Student: A phenylalanine stands out as the only aromatic residue at this site, on a helix-turn-helix transcriptional regulator from Pseudomonadota. How does our 94-residue minibinder meet it?

The target is MKVFSNPDRLLLLCQLSQGERRVGELQELVGIGQPTLSQQLGVLREEGLVATRREGKQIHYRIASPQALAVLQVLYEQFCDQPKGEATC

The starting binder is QSISEKWKEFAEEVIDKLVNLFPAIMSKGAAKTLASLIKDLLEDPEAAKFFRALKKLFKIALENRDKLSDDDLKEIEDAQEKVDDVEAEFAKLQ

This is the structural model for those sequences.
Amino acid sequence: MKVFSNPDRLLLLCQLSQGERRVGELQELVGIGQPTLSQQLGVLREEGLVATRREGKQIHYRIASPQALAVLQVLYEQFCDQPKGEATC
Amino acid sequence: QSISEKWKEFAEEVIDKLVNLFPAIMSKGAAKTLASLIKDLLEDPEAAKFFRALKKLFKIALENRDKLSDDDLKEIEDAQEKVDDVEAEFAKLQ
Repeated sequence: MKVFSNPDRLLLLCQLSQGERRVGELQELVGIGQPTLSQQLGVLREEGLVATRREGKQIHYRIASPQALAVLQVLYEQFCDQPKGEATC
Repeated sequence: QSISEKWKEFAEEVIDKLVNLFPAIMSKGAAKTLASLIKDLLEDPEAAKFFRALKKLFKIALENRDKLSDDDLKEIEDAQEKVDDVEAEFAKLQ
């Protein structure tokens, strides 16, 4: 589905590669509204790329493994070579 | 961007070898998704970014060498040498 294309997924992974985030923080950082945000995070979680943890009543998303995180950081460092706020990342 | 279809075929071959190592160091679902992402991002890159990204990805694989076979390690070494050779040829065309 073109509405759920790689750009949305790329933006989510870019933010998560920089640190663990709550859903509200991801929504603010990438501008993806509900229910699309929850659907995209669910796909990434089902694939094993992201994991969750509970801290009180808050749910945090993170990249699931150190190896996957290292790969993502290489990709975004090389292809998102402008300061934070880049349209391409 | 310099050259076209000839070394793009080489690049695709090297990327395939690299991403086929990922299931040994991470979950199969993560490996599949990252392989797709890598292929998308490296499909039409600037040459310098392409070579830098590949070298760093090989380094990640080697940092997890305890999870790789001797044959895998040999293939990484061979691929690194070919990447260096192609990079040198690309520099001559500049």

Tutor: That is target F79, touched by binder L41 and L42. It extends a hydrophobic surface including target L49, V71, L72 and L75, with polar E47 and Q67 at the edges. Every structure and outcome here comes from prediction, and none is measured.

Student: Each step mutates the running best, initially the starting binder. What do S27->P and K56->M do?

Tutor: Predicted binding is much weaker. Loop P27 rests on target G48, while M56 in helix 3 touches A70, V71 and V74 but loses the lysine's salt bridge to E77. Binder F22, I38 and L41 also lose hydrophobic contacts. Either mutation could be responsible.

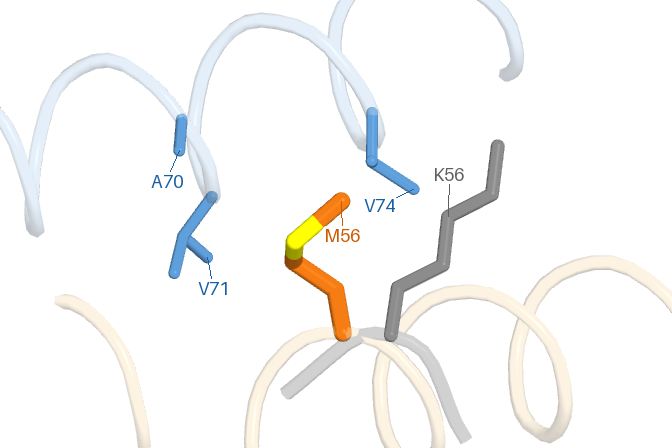
K56->M beside target A70, V71 and V74, with the old side chain gray, the new one orange and target residues blue. Throughout, dashed lines are the polar contacts of just the one model drawn; only those that persist from model to model count as bonds in the text.

Student: What about L57->Y with N64->Y, both in helix 3?

Tutor: The pair is predicted to be strongly deleterious. L57 lies against target V71 and V74, and N64 hydrogen-bonds to Q67. With tyrosines, no reliable binding arrangement emerges, perhaps because the rings are too bulky.

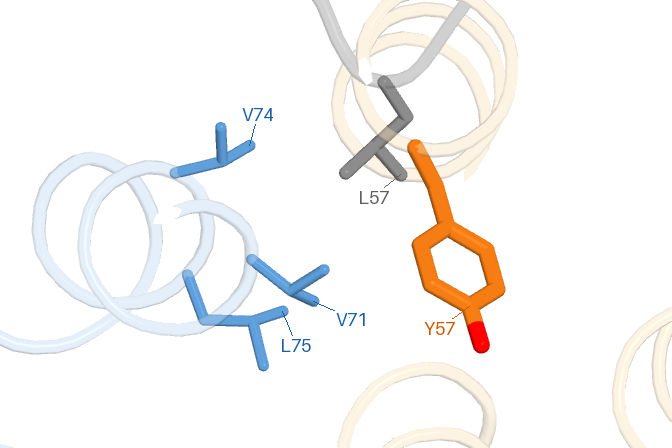
L57->Y with target V71, V74 and L75.

Student: And I25->L with R52->E?

Tutor: That step is predicted to be neutral, so we leave it behind. Leucine keeps isoleucine's contact from helix 1 to target Q67, as a similar side chain might. In helix 3, E52 leans on Q78, which the arginine only grazes.

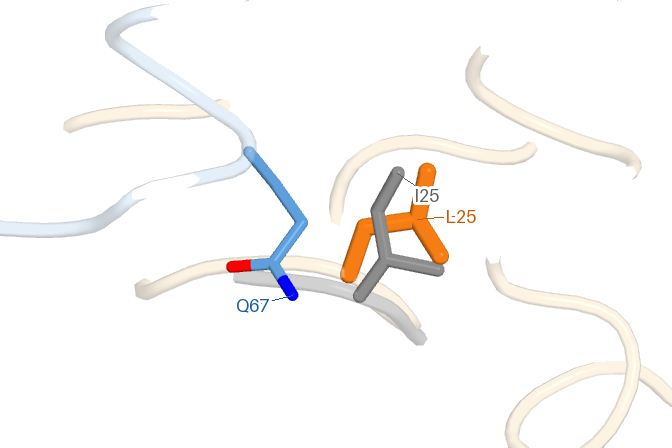
I25->L beside target Q67.

Student: Suppose S27->P comes with G29->V?

Tutor: The result is inferior by the score. V29 in helix 2 gains contact with target E47, and P27 just brushes S65. However, binder A30 leaves target L49, and L41 leaves F79. A stiffer backbone might seat helix 2 less well.

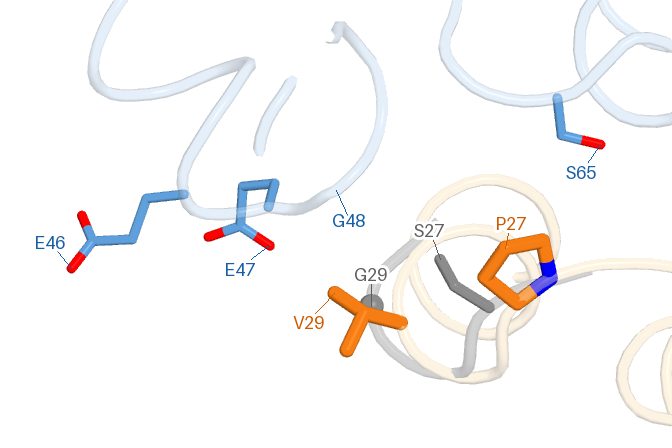
G29->V and S27->P with target E46, E47, G48 and S65.

Student: What does A91->R do in helix 4?

Tutor: It is expected to make little difference, and is not kept. Neither side chain has a consistent target contact. Elsewhere, binder L37 reaches target F4, while A53 leaves Q78.

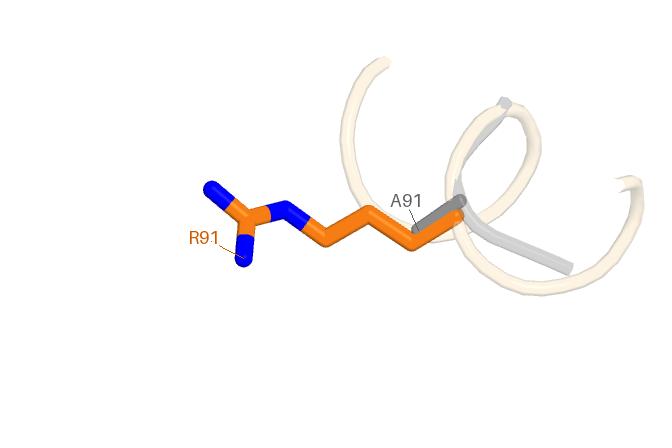
A91->R, with no target residue near enough to draw.

Student: How about I38->T and L41->V in helix 2?

Tutor: They are expected to hurt badly. Both original residues cover target L75, and L41 also reaches F79. The mutant cannot be placed with confidence. Smaller side chains, one of them polar, probably cover this greasy patch poorly.

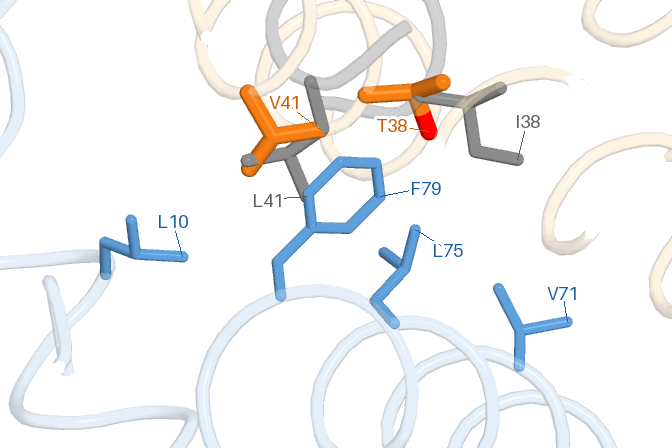
I38->T and L41->V with target L10, V71, L75 and F79.

Student: What happens with R52->S and I60->K?

Tutor: Predicted binding becomes far weaker, and the complex is left uncertain. R52 only skims target Q78, whereas I60 in helix 3 sits on A70 and V71. Burying lysine's charge there is the likelier problem, though the pair cannot prove it.

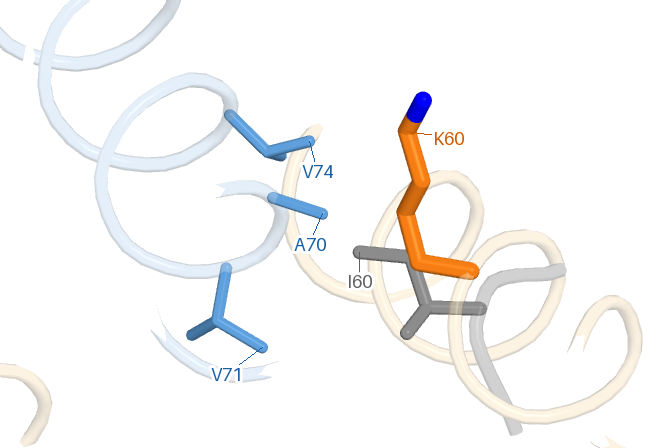
I60->K beside target A70, V71 and V74.

Student: And I25->K alone?

Tutor: It is markedly inferior by the score. The isoleucine rests against target Q67, but lysine yields no dependable pose. Since leucine is tolerated in its paired step, I infer that this position needs a hydrophobic side chain, despite its polar neighbor.

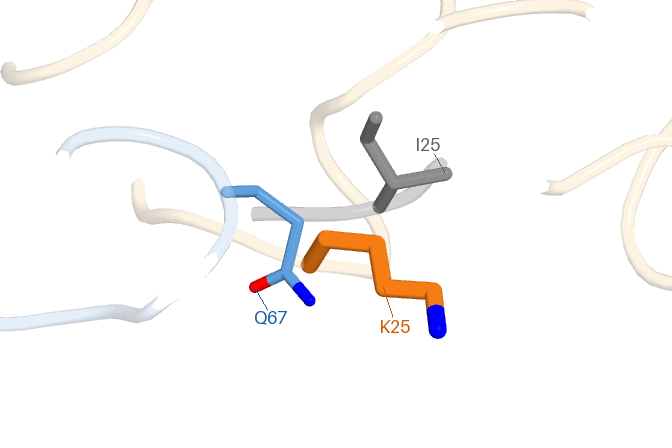
I25->K beside target Q67.

Student: What of K49->E with I60->L?

Tutor: Together they are predicted to be deleterious. K49 in helix 3 forms a salt bridge with target D81, which glutamate cannot do, and E49 merely brushes Q78. L60 still touches A70 and V71. Charge repulsion or altered shape could account for the loss.

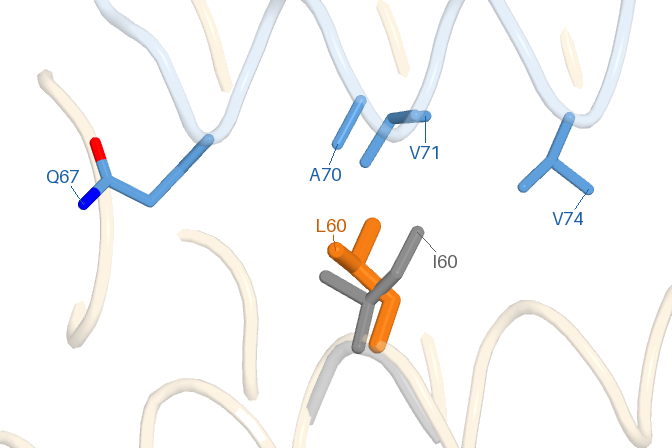
I60->L with target Q67, A70, V71 and V74.

Student: Does E63->A, also in helix 3, change anything?

Tutor: It is neutral by the score, so the starting binder remains the running best. Neither residue engages the target steadily. The bridge from binder K49 to target D81 disappears, suggesting that it is dispensable.

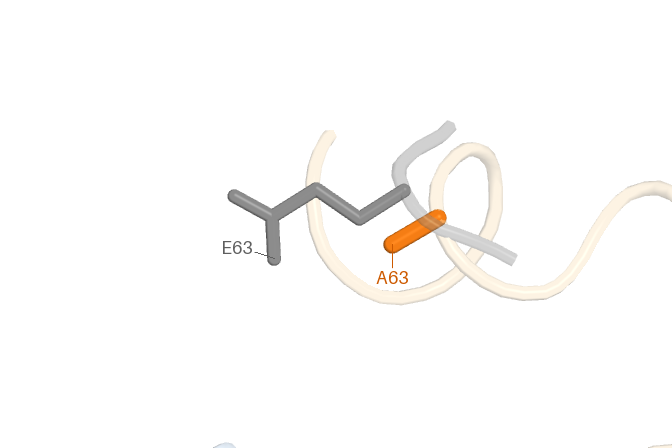
E63->A, with no target residue near enough to draw.

Student: What about D44->R in the loop after helix 2, with V83->I in helix 4?

Tutor: Predicted binding is stronger, and this becomes the running best. Neither position holds a steady target contact, before or after. The gains lie along helix 2: T33 hydrogen-bonds to target R9, S36 hydrogen-bonds to N6, and L37 settles against N6. The K49 salt bridge goes. The effect looks indirect, and neither mutation can take sole credit.

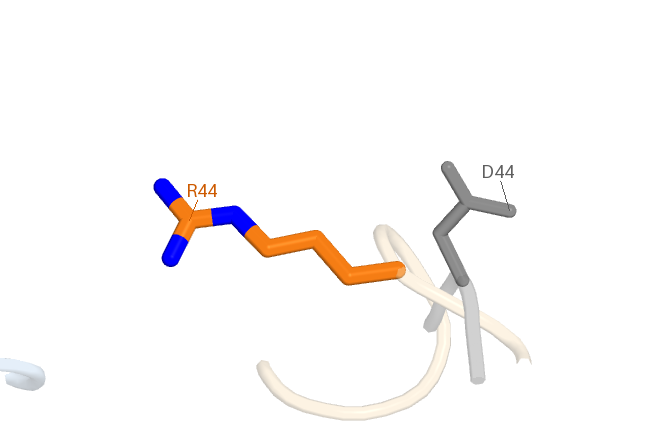
D44->R, with no target residue near enough to draw.

Student: On that background, what does A31->G do?

Tutor: It is expected to hurt greatly. Position 31 has no lasting target contact either way, yet the hydrogen bonds to target R9 and N6 from T33 and S36 vanish. Glycine favors helices less than alanine does, so it may loosen helix 2.

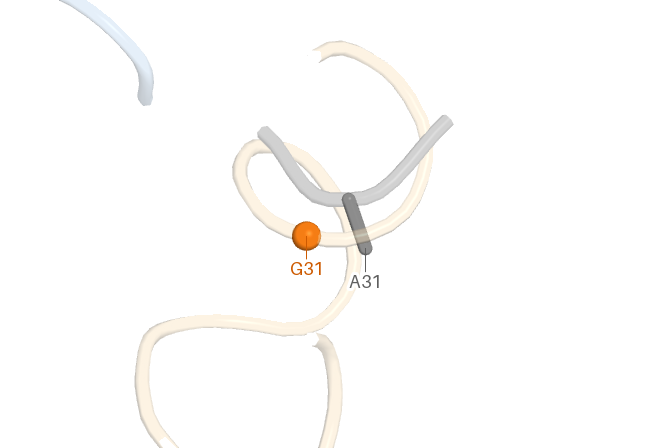
A31->G, with no target residue near enough to draw.

Student: And K49->R?

Tutor: The prediction is neutral, and lysine stays. Here K49 only grazes target Q78 and Q82, while arginine hydrogen-bonds to the Q78 backbone and lies against Q78 and F79. Added contacts need not improve a design.

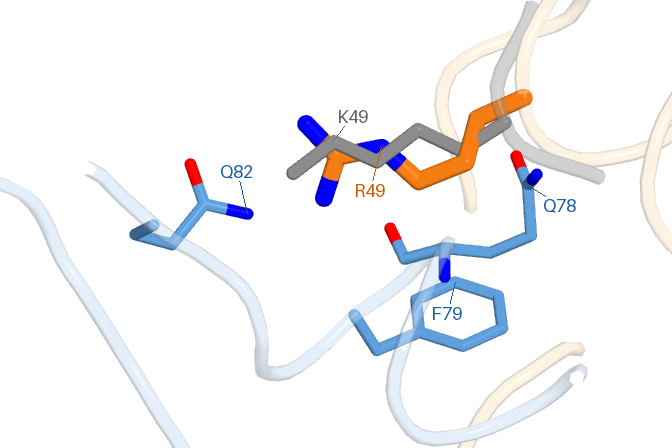
K49->R with target Q78, F79 and Q82.

Student: What if S27->G accompanies R52->E?

Tutor: Predicted binding is weaker. In the running best, S27 hydrogen-bonds to the backbone of target E47. Glycine loses that bond, and T33 loses its bond to R9. Position 52 hardly touches Q78 either way. Since R52->E belongs to an earlier neutral pair, I suspect the glycine.

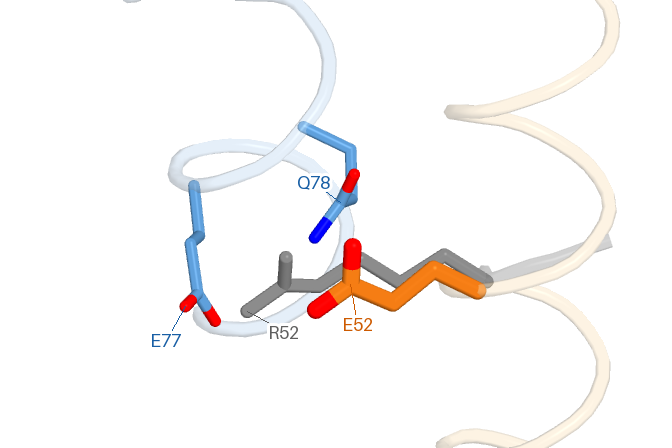
R52->E beside target E77 and Q78.

Student: How do F22->W and L41->E fare?

Tutor: They are far inferior by the score. W22 in helix 1 still touches target V71, E41 still touches F79, and R44 gains a hydrogen bond to the F79 backbone. The contacts do not explain the drop. A carboxylate on a hydrophobic patch or an oversized ring could.

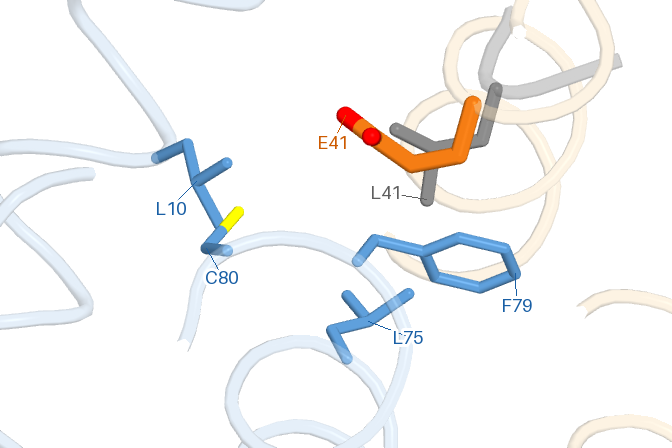
L41->E with target L10, L75, F79 and C80.

Student: What about L37->F in helix 2?

Tutor: That mutation is predicted to be deleterious. Leucine touches target N6 and L10, while phenylalanine reaches R9, L10 and L13. Binder S36 and D40 lose hold of N6, and T33 of R9. The ring may push these polar partners apart.

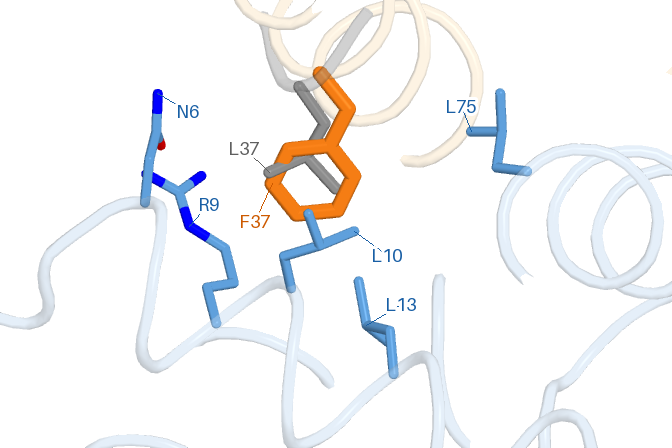
L37->F with target N6, R9, L10, L13 and L75.

Student: And D16->R in helix 1?

Tutor: It is predicted to be beneficial, and joins D44->R and V83->I in the running best. Neither residue at 16 contacts the target steadily. R44 gains a hydrogen bond to the backbone of target C89, while T33 loses its bond to R9. A shift in overall charge may matter, but the contacts leave the cause unclear.

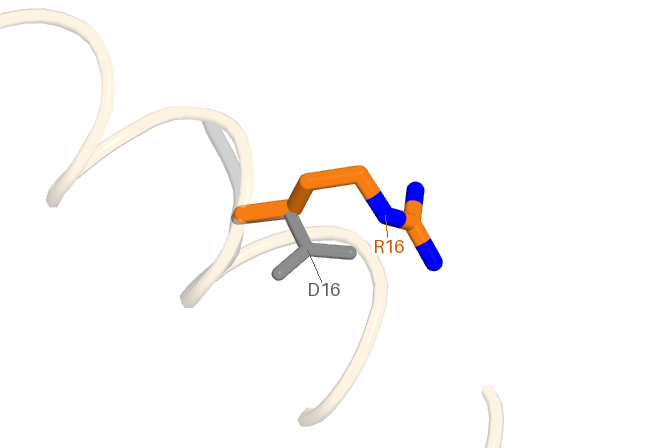
D16->R, with no target residue near enough to draw.

Student: What does R44->V do from there?

Tutor: It makes predicted binding much weaker. Valine cannot keep arginine's bond to target C89, and only brushes Q78 and F79. Binder I38 gains contact with V71, but L37 and D40 let go of N6. Arginine's reach and charge, which the original aspartate also lacks, may steady this end of helix 2.

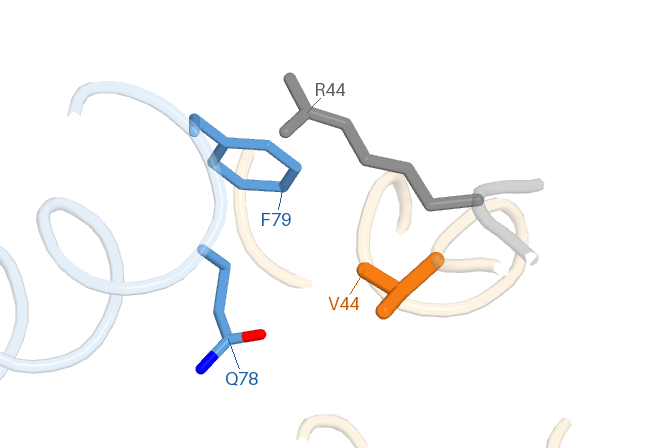
R44->V beside target Q78 and F79.

Student: And S27->R?

Tutor: It is predicted to be severely deleterious. Arginine gives up serine's bond to the target E47 backbone and rests on G48. The binder shifts, with L37 moving onto L75, and S36, L37 and D40 losing their hold on N6. With proline and glycine also in losing pairs, a small hydrogen-bonding side chain seems to suit this loop.

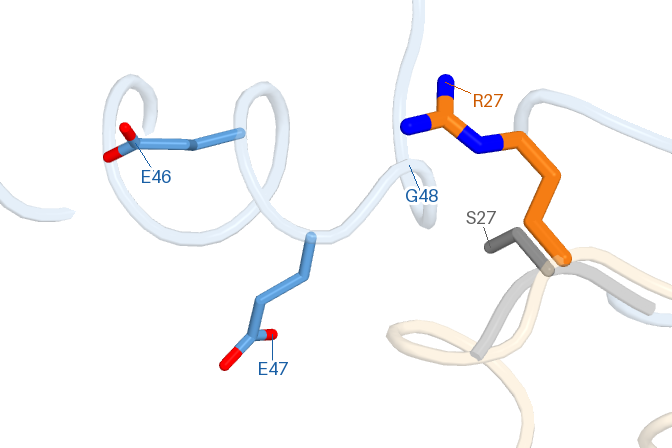
S27->R with target E46, E47 and G48.

Student: Which design is best overall?

Tutor: The one carrying D16->R, D44->R and V83->I. It is far superior to the start by the score, and its interface is predicted with confidence.

Its sequence is QSISEKWKEFAEEVIRKLVNLFPAIMSKGAAKTLASLIKDLLERPEAAKFFRALKKLFKIALENRDKLSDDDLKEIEDAQEKIDDVEAEFAKLQ

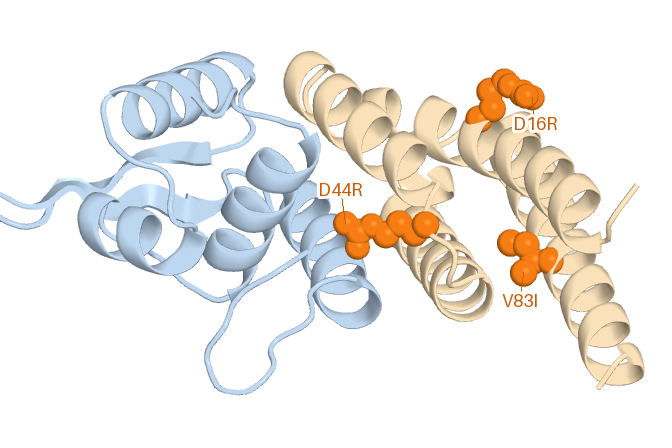
The final complex, with the target pale blue, the binder pale orange and side chains that differ from the start as orange spheres.

Student: So what does this target want from a binder?

Tutor: The predictions favor a hydrophobic center. Binder L34 covers target L49, A68, V71 and L72. I38 and L41 cover L75, with L41 and F50 on F79, while F22, L57 and I60 gather around V71. L34 and F50 are never mutated, so their roles rest on contacts alone.

Around that center, they favor polar partners: S27 and T33 for target E47, S36 and D40 for N6, K56 for E77, N64 for Q67 and R44 for the C89 backbone. They also favor arginine at binder 16, alanine at 31, leucine at 37 and a hydrophobic residue at 25.

The clearest things to avoid, each seen alone, are lysine at 25, arginine at 27, glycine at 31, phenylalanine at 37 and valine at 44. Charged, undersized or oversized residues in the center also look unfavorable, though that evidence comes from paired mutations.